Biochemist: The target is deoxyuridine 5'-triphosphate nucleotidohydrolase from Tubulinosematidae, with this sequence: MSNNKVFYKKIYQDALVPEKHSAGAAAYDIHSYESTTIGPKEIKTIKTGLELTIPMDCKAQIFSRSGLAAKYTIVTLGDHISPGETKELTVTIENKGKDVFVIKKGERIAQLVLLSVYNGILTEANELSETERGEKGWGSTGIL
The starting minibinder, and so the first working design, is: LHLSREEYLTRRIIEMNRNKLAAARAYLAARAAAGIEPDEEITDAEMERLDQQWGEQVFQLLQQ

Predicted structure:
Amino acid sequence: MSNNKVFYKKIYQDALVPEKHSAGAAAYDIHSYESTTIGPKEIKTIKTGLELTIPMDCKAQIFSRSGLAAKYTIVTLGDHISPGETKELTVTIENKGKDVFVIKKGERIAQLVLLSVYNGILTEANELSETERGEKGWGSTGIL
Amino acid sequence: LHLSREEYLTRRIIEMNRNKLAAARAYLAARAAAGIEPDEEITDAEMERLDQQWGEQVFQLLQQ
């Protein structure tokens, strides 16, 4: 079973779509829907204008932009959307620097990665099956 | 094995993000070692390259 689509909706018509930097990149650029400032040591949650529906085998995870960390000492606190949730995507930013950080609407403020998660049900058993040893297709064990 | 791999990779990627400030400091140290003055701003091109490098590292991990 493949769940290769993750849907988003614009909360506001002019919200910017998530975009990958390149075809080989794992991360989507996430843009601010707000113009605001974050003072030194301040933590602020920023709207993206996007709502995501996350399937049961997936997690949406926000990560810091490496460039903002290097240039302005700006990091995210790791907002996420759990498997099976439909939720507004927000970015919570901490300014660990000494200067006010200015965010303009439309600025790229974070990166988003869609991560696979195993959503199995932990189930009690009286005995556990032996796992196949070794290599998929090279050894004596099978795939479970 | 499959569950362990996905959980392992997720943990690796989150740890990479927690290390972003340490990586940023290492980058700044490398600039200083190359003779760049501390008050020379990181350019937009540098920022783009740093973001791209991180995204590529995540991609490589997910391809394991």
Structures and binding effects alike are computed from modelled interfaces, not measured. What happens to the first mutant, with phenylalanine in place of Lys20 and isoleucine in place of Leu28 on helix 1, and arginine in place of Leu50 and leucine in place of Phe59 on helix 2?

Structural biologist: It is predicted to be strongly deleterious, so the working design stays. There, the binder's Lys20 side chain hydrogen-bonds to target Ser64 and Ser66, Leu50 packs against target Ser66 and Gly67, Phe59 lies on target Gly24 and Ala26, and Leu28 only grazes target Ala70. The mutant's own placement is too uncertain to read. Phenylalanine cannot make lysine's hydrogen bonds, which may contribute, but the four mutations cannot be separated.

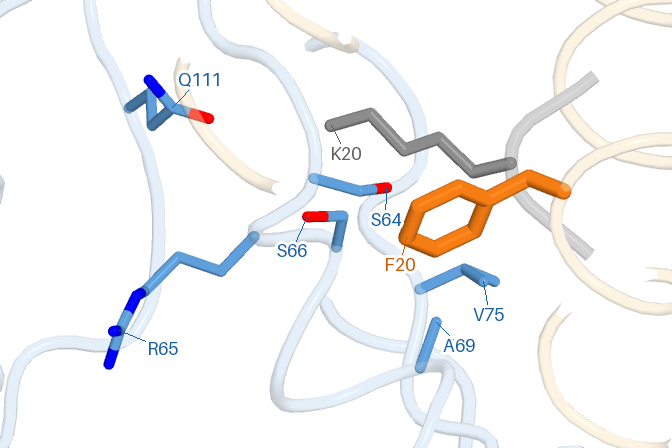
Phenylalanine (orange) in place of the binder's Lys20 (gray), with target residues including Ser64, Ser66 and Gln111 in blue. Only one of the repeated predictions is pictured each time, with dashes for its possible hydrogen bonds; the text follows the consensus of the predictions, so the two can differ.

Biochemist: Next, two mutations on helix 2: glutamate in place of Met47 and arginine in place of Trp54?

Structural biologist: The modelled interaction gets much weaker, and the working design is kept. Met47 normally packs on target Gly67, Leu68 and Lys71, while Trp54 covers target Phe63, Gln111 and Val113. No trustworthy interface emerges for the mutant. Arginine's charge is probably a poor match for nonpolar Phe63 and Val113, though glutamate may share the blame.

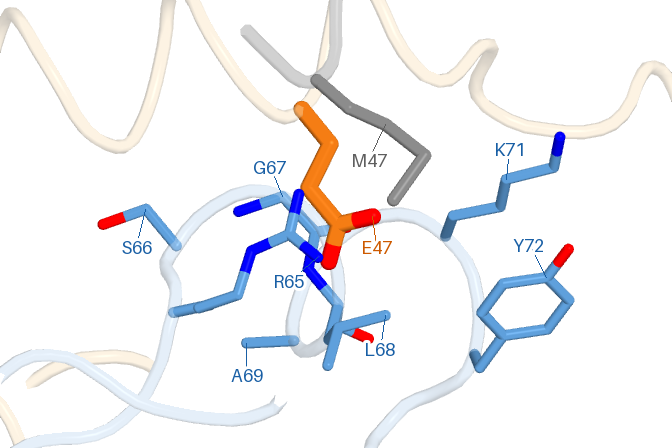
Glutamate in place of the binder's Met47, laid onto the earlier design's pose, near target Gly67, Leu68 and Lys71.

Biochemist: What about tyrosine in place of Leu1 in the leading loop, methionine in place of Lys20, tyrosine in place of Trp54 and leucine in place of Phe59?

Structural biologist: This mutant is inferior by the score, and the working design stands. Met20 packs on target Ser64, Ser66 and Ala69 but loses lysine's hydrogen bonds, probably because its side chain is nonpolar. Tyr54 keeps target Phe63 but leaves Gln111 and Val113, and Leu59 keeps only Ala26. The binder also shifts, pulling its Ile13 and Ile14 off target Phe63. Residue 1 touches nothing either way.

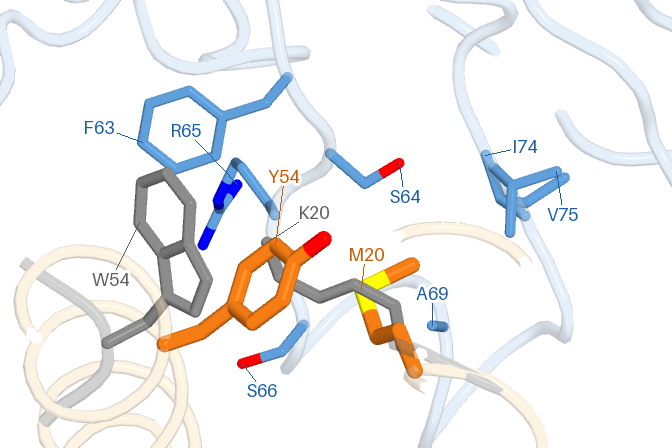
Methionine in place of Lys20 and tyrosine in place of Trp54 on the binder, near target Phe63, Ser64 and Ser66.

Biochemist: And tyrosine in place of Glu6, near the start of helix 1, with aspartate in place of Met47?

Structural biologist: A large predicted loss; nothing is carried forward. In the working design Glu6 packs on target Ser116, and Met47 on target Gly67, Leu68 and Lys71. The mutant's contacts cannot be modelled reliably. Aspartate is short and charged, so it likely replaces methionine's nonpolar packing badly, but the pair was tested together.

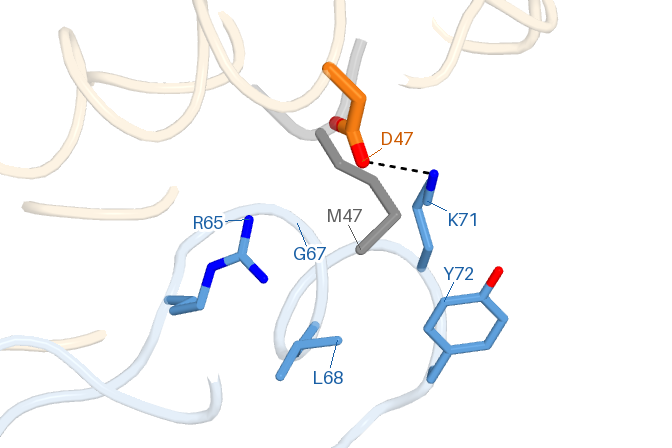
Aspartate in place of the binder's Met47, near target Gly67, Leu68 and Lys71.

Biochemist: Consider valine in place of Ile13 on helix 1 and glycine in place of Asp51 on helix 2.

Structural biologist: Strongly deleterious, by prediction, so the working design is unchanged. Its Asp51 forms a salt bridge with target Arg65, and its side chain hydrogen-bonds to the backbone of target Ser66 and Gly67. Glycine has no side chain to do either, a plausible reason for the drop. Ile13 packs on target Phe63, and the effect of trimming it to valine is not isolated.

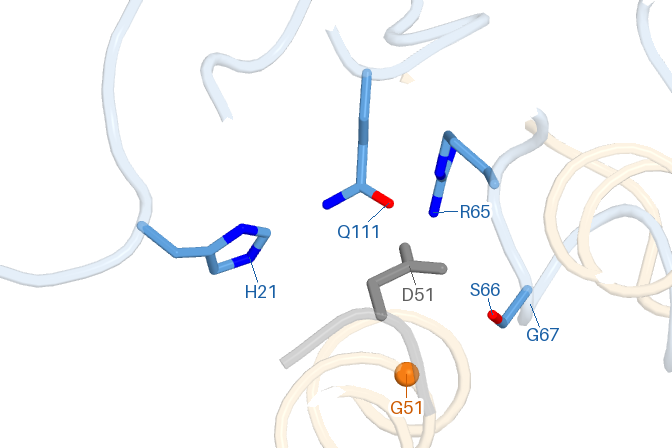
Glycine in place of the binder's Asp51, laid onto the earlier design's pose, near target Arg65, Ser66 and Gly67.

Biochemist: How does a fourfold mutant fare, with methionine in place of Leu21, valine in place of Leu28, and leucine in place of both Glu41 and Glu48?

Structural biologist: Far inferior by the score; the working design remains. Its Glu41 pairs with target Lys71, and its Glu48 with target Arg108 while also hydrogen-bonding to target His21. Leucine is uncharged, so both salt bridges must go, which may explain part of the loss. Leu21 packs on target Thr73, Val75 and Lys96, and no clear pose shows what Met21 does instead.

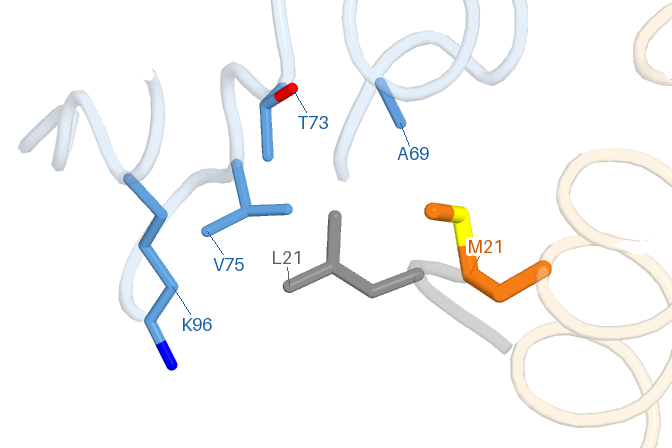
Methionine in place of the binder's Leu21, laid onto the earlier design's pose, near target Thr73, Val75 and Lys96.

Biochemist: Now glutamine in place of Met47 and leucine in place of Trp54?

Structural biologist: The modelled interaction weakens greatly, so neither mutation is kept. Leucine is nonpolar like tryptophan but much smaller, and perhaps covers too little of target Phe63, Gln111 and Val113. Met47's packing on target Gly67, Leu68 and Lys71 is also put at risk, and the model gives no dependable view of either replacement.

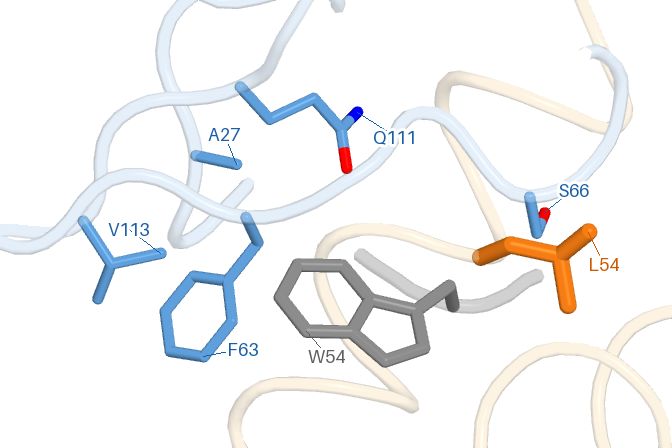
Leucine in place of the binder's Trp54, near target Phe63, Gln111 and Val113.

Biochemist: Then methionine in place of Glu6 and tyrosine in place of Glu48?

Structural biologist: Predicted to be neutral, and the working design carries on as it was. Met6 stays on target Ser116, as Glu6 did. Tyr48 gives up the salt bridge with target Arg108 but packs on target His21, and that aromatic contact may offset the lost charge pair.

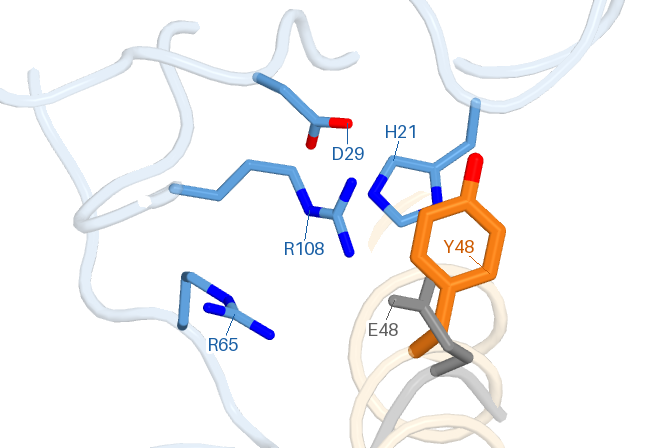
Tyrosine in place of the binder's Glu48, near target His21, Arg65 and Arg108.

Biochemist: What do two smaller, polar residues do on helix 2: glutamine in place of Trp54 and serine in place of Phe59?

Structural biologist: They are predicted to be beneficial, and this mutant becomes the working design. Gln54 still packs on target Phe63, leaves Val113, and hydrogen-bonds to target Ser64, Ser66 and Gln111. Ser59 trades packing on target Gly24 and Ala26 for a hydrogen bond to Ala26's backbone. The new hydrogen bonds may outweigh the lost packing, but the share of each mutation is unknown.

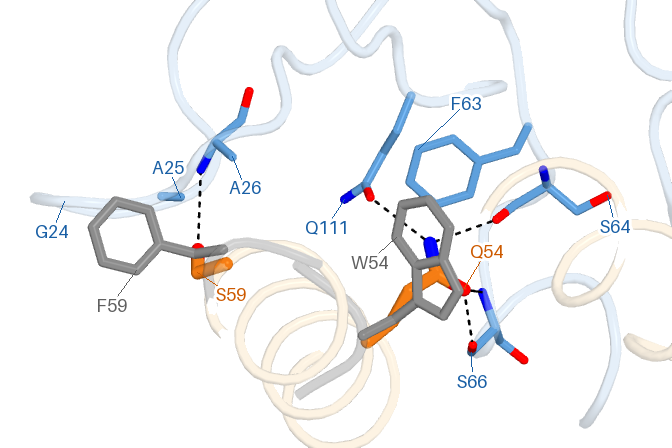
Glutamine in place of Trp54 and serine in place of Phe59 on the binder, near target Ala26, Phe63, Ser66 and Gln111.

Biochemist: On that new background, threonine in place of Asn17 on helix 1 and histidine in place of Met47?

Structural biologist: A large predicted loss, so the working design holds. Its Asn17 packs on target Phe63, and its side chain hydrogen-bonds to target Ser64 and to the backbone of Thr76. Threonine is shorter and lacks the amide, so it may not keep those bonds. Met47 is again changed at the same time, and the mutant has no well-defined pose.

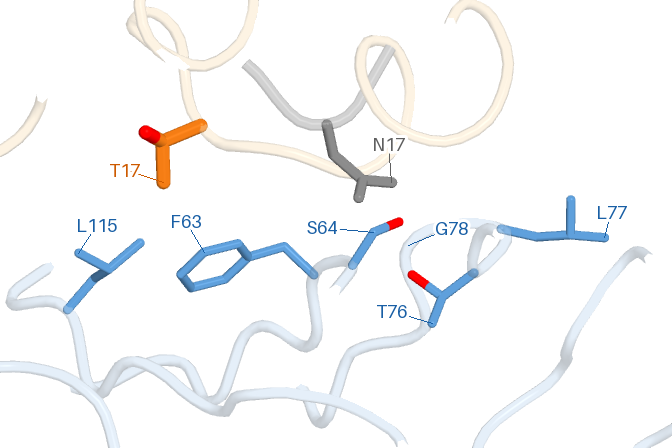
Threonine in place of the binder's Asn17, laid onto the earlier design's pose, near target Phe63, Ser64 and Thr76.

Biochemist: Four mutations on helix 2 come next: alanine in place of Ile42, tryptophan in place of Gln54, tyrosine in place of Ser59 and glutamine in place of Leu62.

Structural biologist: This mutant is superior by the score and becomes the working design. Trp54 covers target Ala27, Phe63, Gln111 and Val113, and Tyr59 packs on target Gly24, Ala25 and Ala26. Gln62 hydrogen-bonds to the backbone of target Leu114, which Leu62 did not. Ala42 gives up contacts with target Ala70 and Lys71, and Asn17 loses its bonds to Ser64 as the pose shifts. The broad aromatic rings probably help, but the gain belongs to the set.

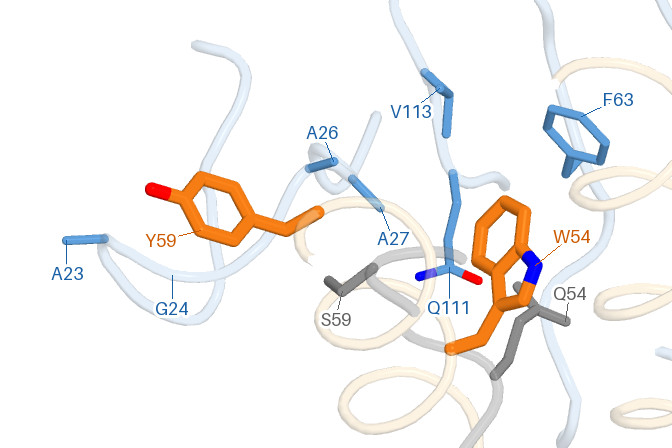
Tryptophan in place of Gln54 and tyrosine in place of Ser59 on the binder, near target Gly24, Ala26, Phe63 and Val113.

Biochemist: From there, aspartate in place of Glu40, leucine in place of Glu56, glutamine in place of Tyr59 and glycine in place of Gln62?

Structural biologist: Predicted to be deleterious; the working design stays. Asp40 loses Glu40's salt bridge with target Lys71, while Leu56 settles on target Ala25. Gln59 still reaches target Gly24, Ala25 and Ala26. Gly62 has no side chain to bond to Leu114's backbone, one likely cost among several.

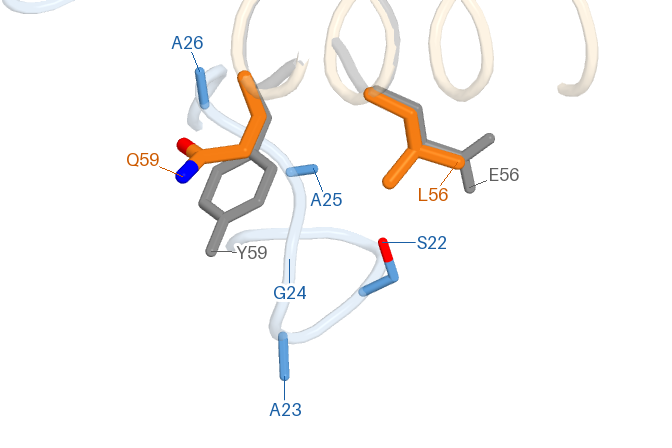
Glutamine in place of Tyr59 and leucine in place of Glu56 on the binder, near target Gly24, Ala25 and Ala26.

Biochemist: And phenylalanine in place of Arg25 on helix 1, with aspartate in place of Glu48, lysine in place of Asp51 and tryptophan in place of Tyr59 on helix 2?

Structural biologist: Much weaker in the model, so all four are dropped. In the working design Arg25 packs on target Ala70, Glu48 pairs with target Arg65 and Arg108, and Asp51 hydrogen-bonds to target Ser66. Lysine at 51 adds positive charge to a region that already holds those two arginines, a probable source of repulsion. With no settled pose, the other contributions stay open.

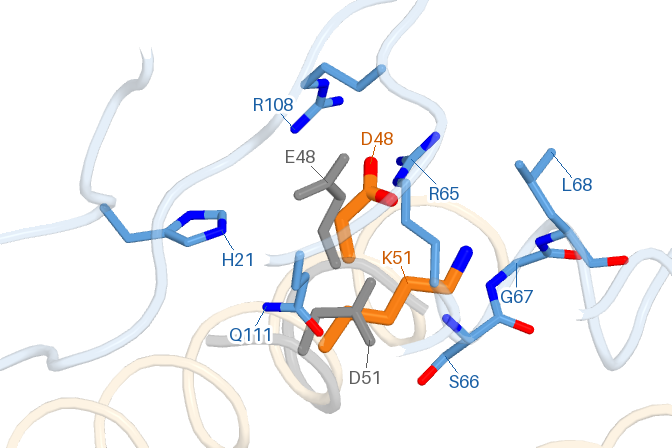
Lysine in place of Asp51 and aspartate in place of Glu48 on the binder, laid onto the earlier design's pose, near target Arg65, Ser66 and Arg108.

Biochemist: What of asparagine in place of Met47 and phenylalanine in place of Trp54?

Structural biologist: Strongly deleterious by prediction, leaving the working design in place. Asn47 keeps its contacts with target Ser66 and Gly67. Phe54 holds target Phe63 and Val113 but loses Ala27 and Gln111, perhaps because its ring is smaller. Glu6 also swaps target Ser116 for a salt bridge with target Lys59. These changes look modest for so large a drop, so the contacts explain it only partly.

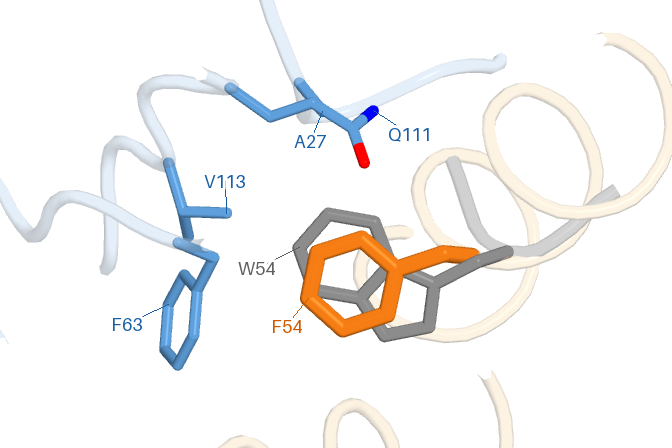
Phenylalanine in place of the binder's Trp54, near target Ala27, Phe63, Gln111 and Val113.

Biochemist: Aspartate in place of Thr43, together with glutamine in place of Tyr59?

Structural biologist: A predicted loss, and the working design is retained. Asp43 drops Thr43's contact with target Lys71 and, despite its opposite charge, forms no salt bridge. Gln59 keeps only target Ala26, leaving Gly24 and Ala25, plausibly because it lacks tyrosine's broad ring.

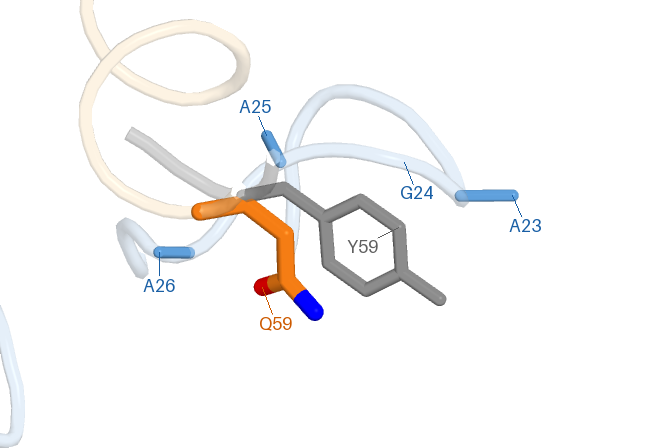
Glutamine in place of the binder's Tyr59, near target Gly24, Ala25 and Ala26.

Biochemist: And valine in place of Leu1, with phenylalanine in place of Tyr59?

Structural biologist: This too is inferior by the score, so the working design stands. Residue 1 touches nothing before or after, and Phe59 still packs on target Gly24, Ala25 and Ala26. Asp51's backbone loses a hydrogen bond to target Gln111, but the contacts do not show why, or whether that accounts for the loss.

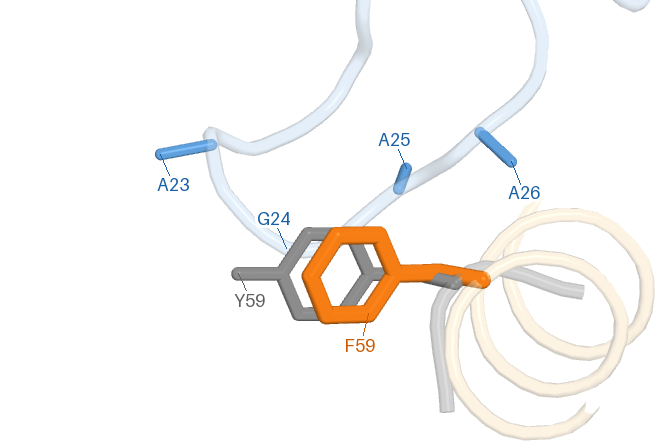
Phenylalanine in place of the binder's Tyr59, near target Gly24, Ala25 and Ala26.

Biochemist: Which design is best overall?

Structural biologist: The one with Ala42, Tyr59 and Gln62, its Trp54 the same as at the start. It is predicted to be far superior to the starting design. Its sequence is: LHLSREEYLTRRIIEMNRNKLAAARAYLAARAAAGIEPDEEATDAEMERLDQQWGEQVYQLQQQ

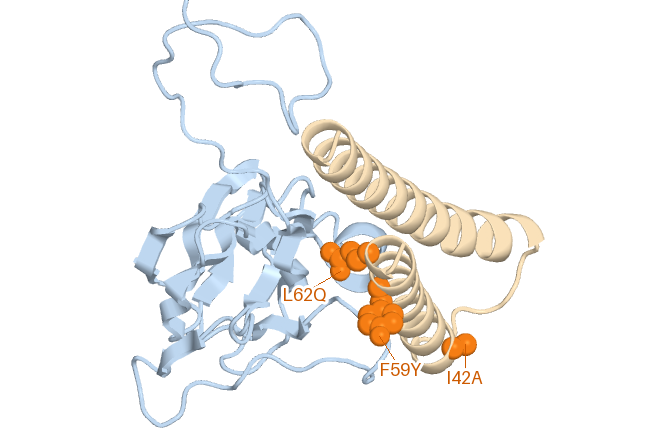
The whole final complex, with the target in pale blue, the binder in pale orange and the side chains that differ from the start as orange spheres.

Biochemist: So what does this target want from a binder?

Structural biologist: The predictions favor helix 2 as the main contact surface, supported by helix 1. Position 54 wants tryptophan over target Phe63, Gln111 and Val113. Glutamine served in one improved mutant by hydrogen bonding, while arginine, leucine, tyrosine and phenylalanine all appeared in losing sets. Position 59 favors tyrosine against the small residues Gly24 to Ala26; serine was a workable step, but leucine, glutamine, tryptophan and phenylalanine came with losses.

At 47, keep methionine: all five polar or charged replacements came with large losses, though never alone. Keep Asp51 for its hydrogen bonds near Ser66, and avoid glycine or lysine there. Lys20 and Asn17 appear worth keeping for their polar contacts, and Gln62 for reaching Leu114's backbone. Acidic residues suit target Lys71, Arg65 and Arg108, although tyrosine at 48 was neutral alongside Met6. Position 42 tolerates alanine in the best set. Since nearly every mutation came with others, these are preferences to test singly, not rules.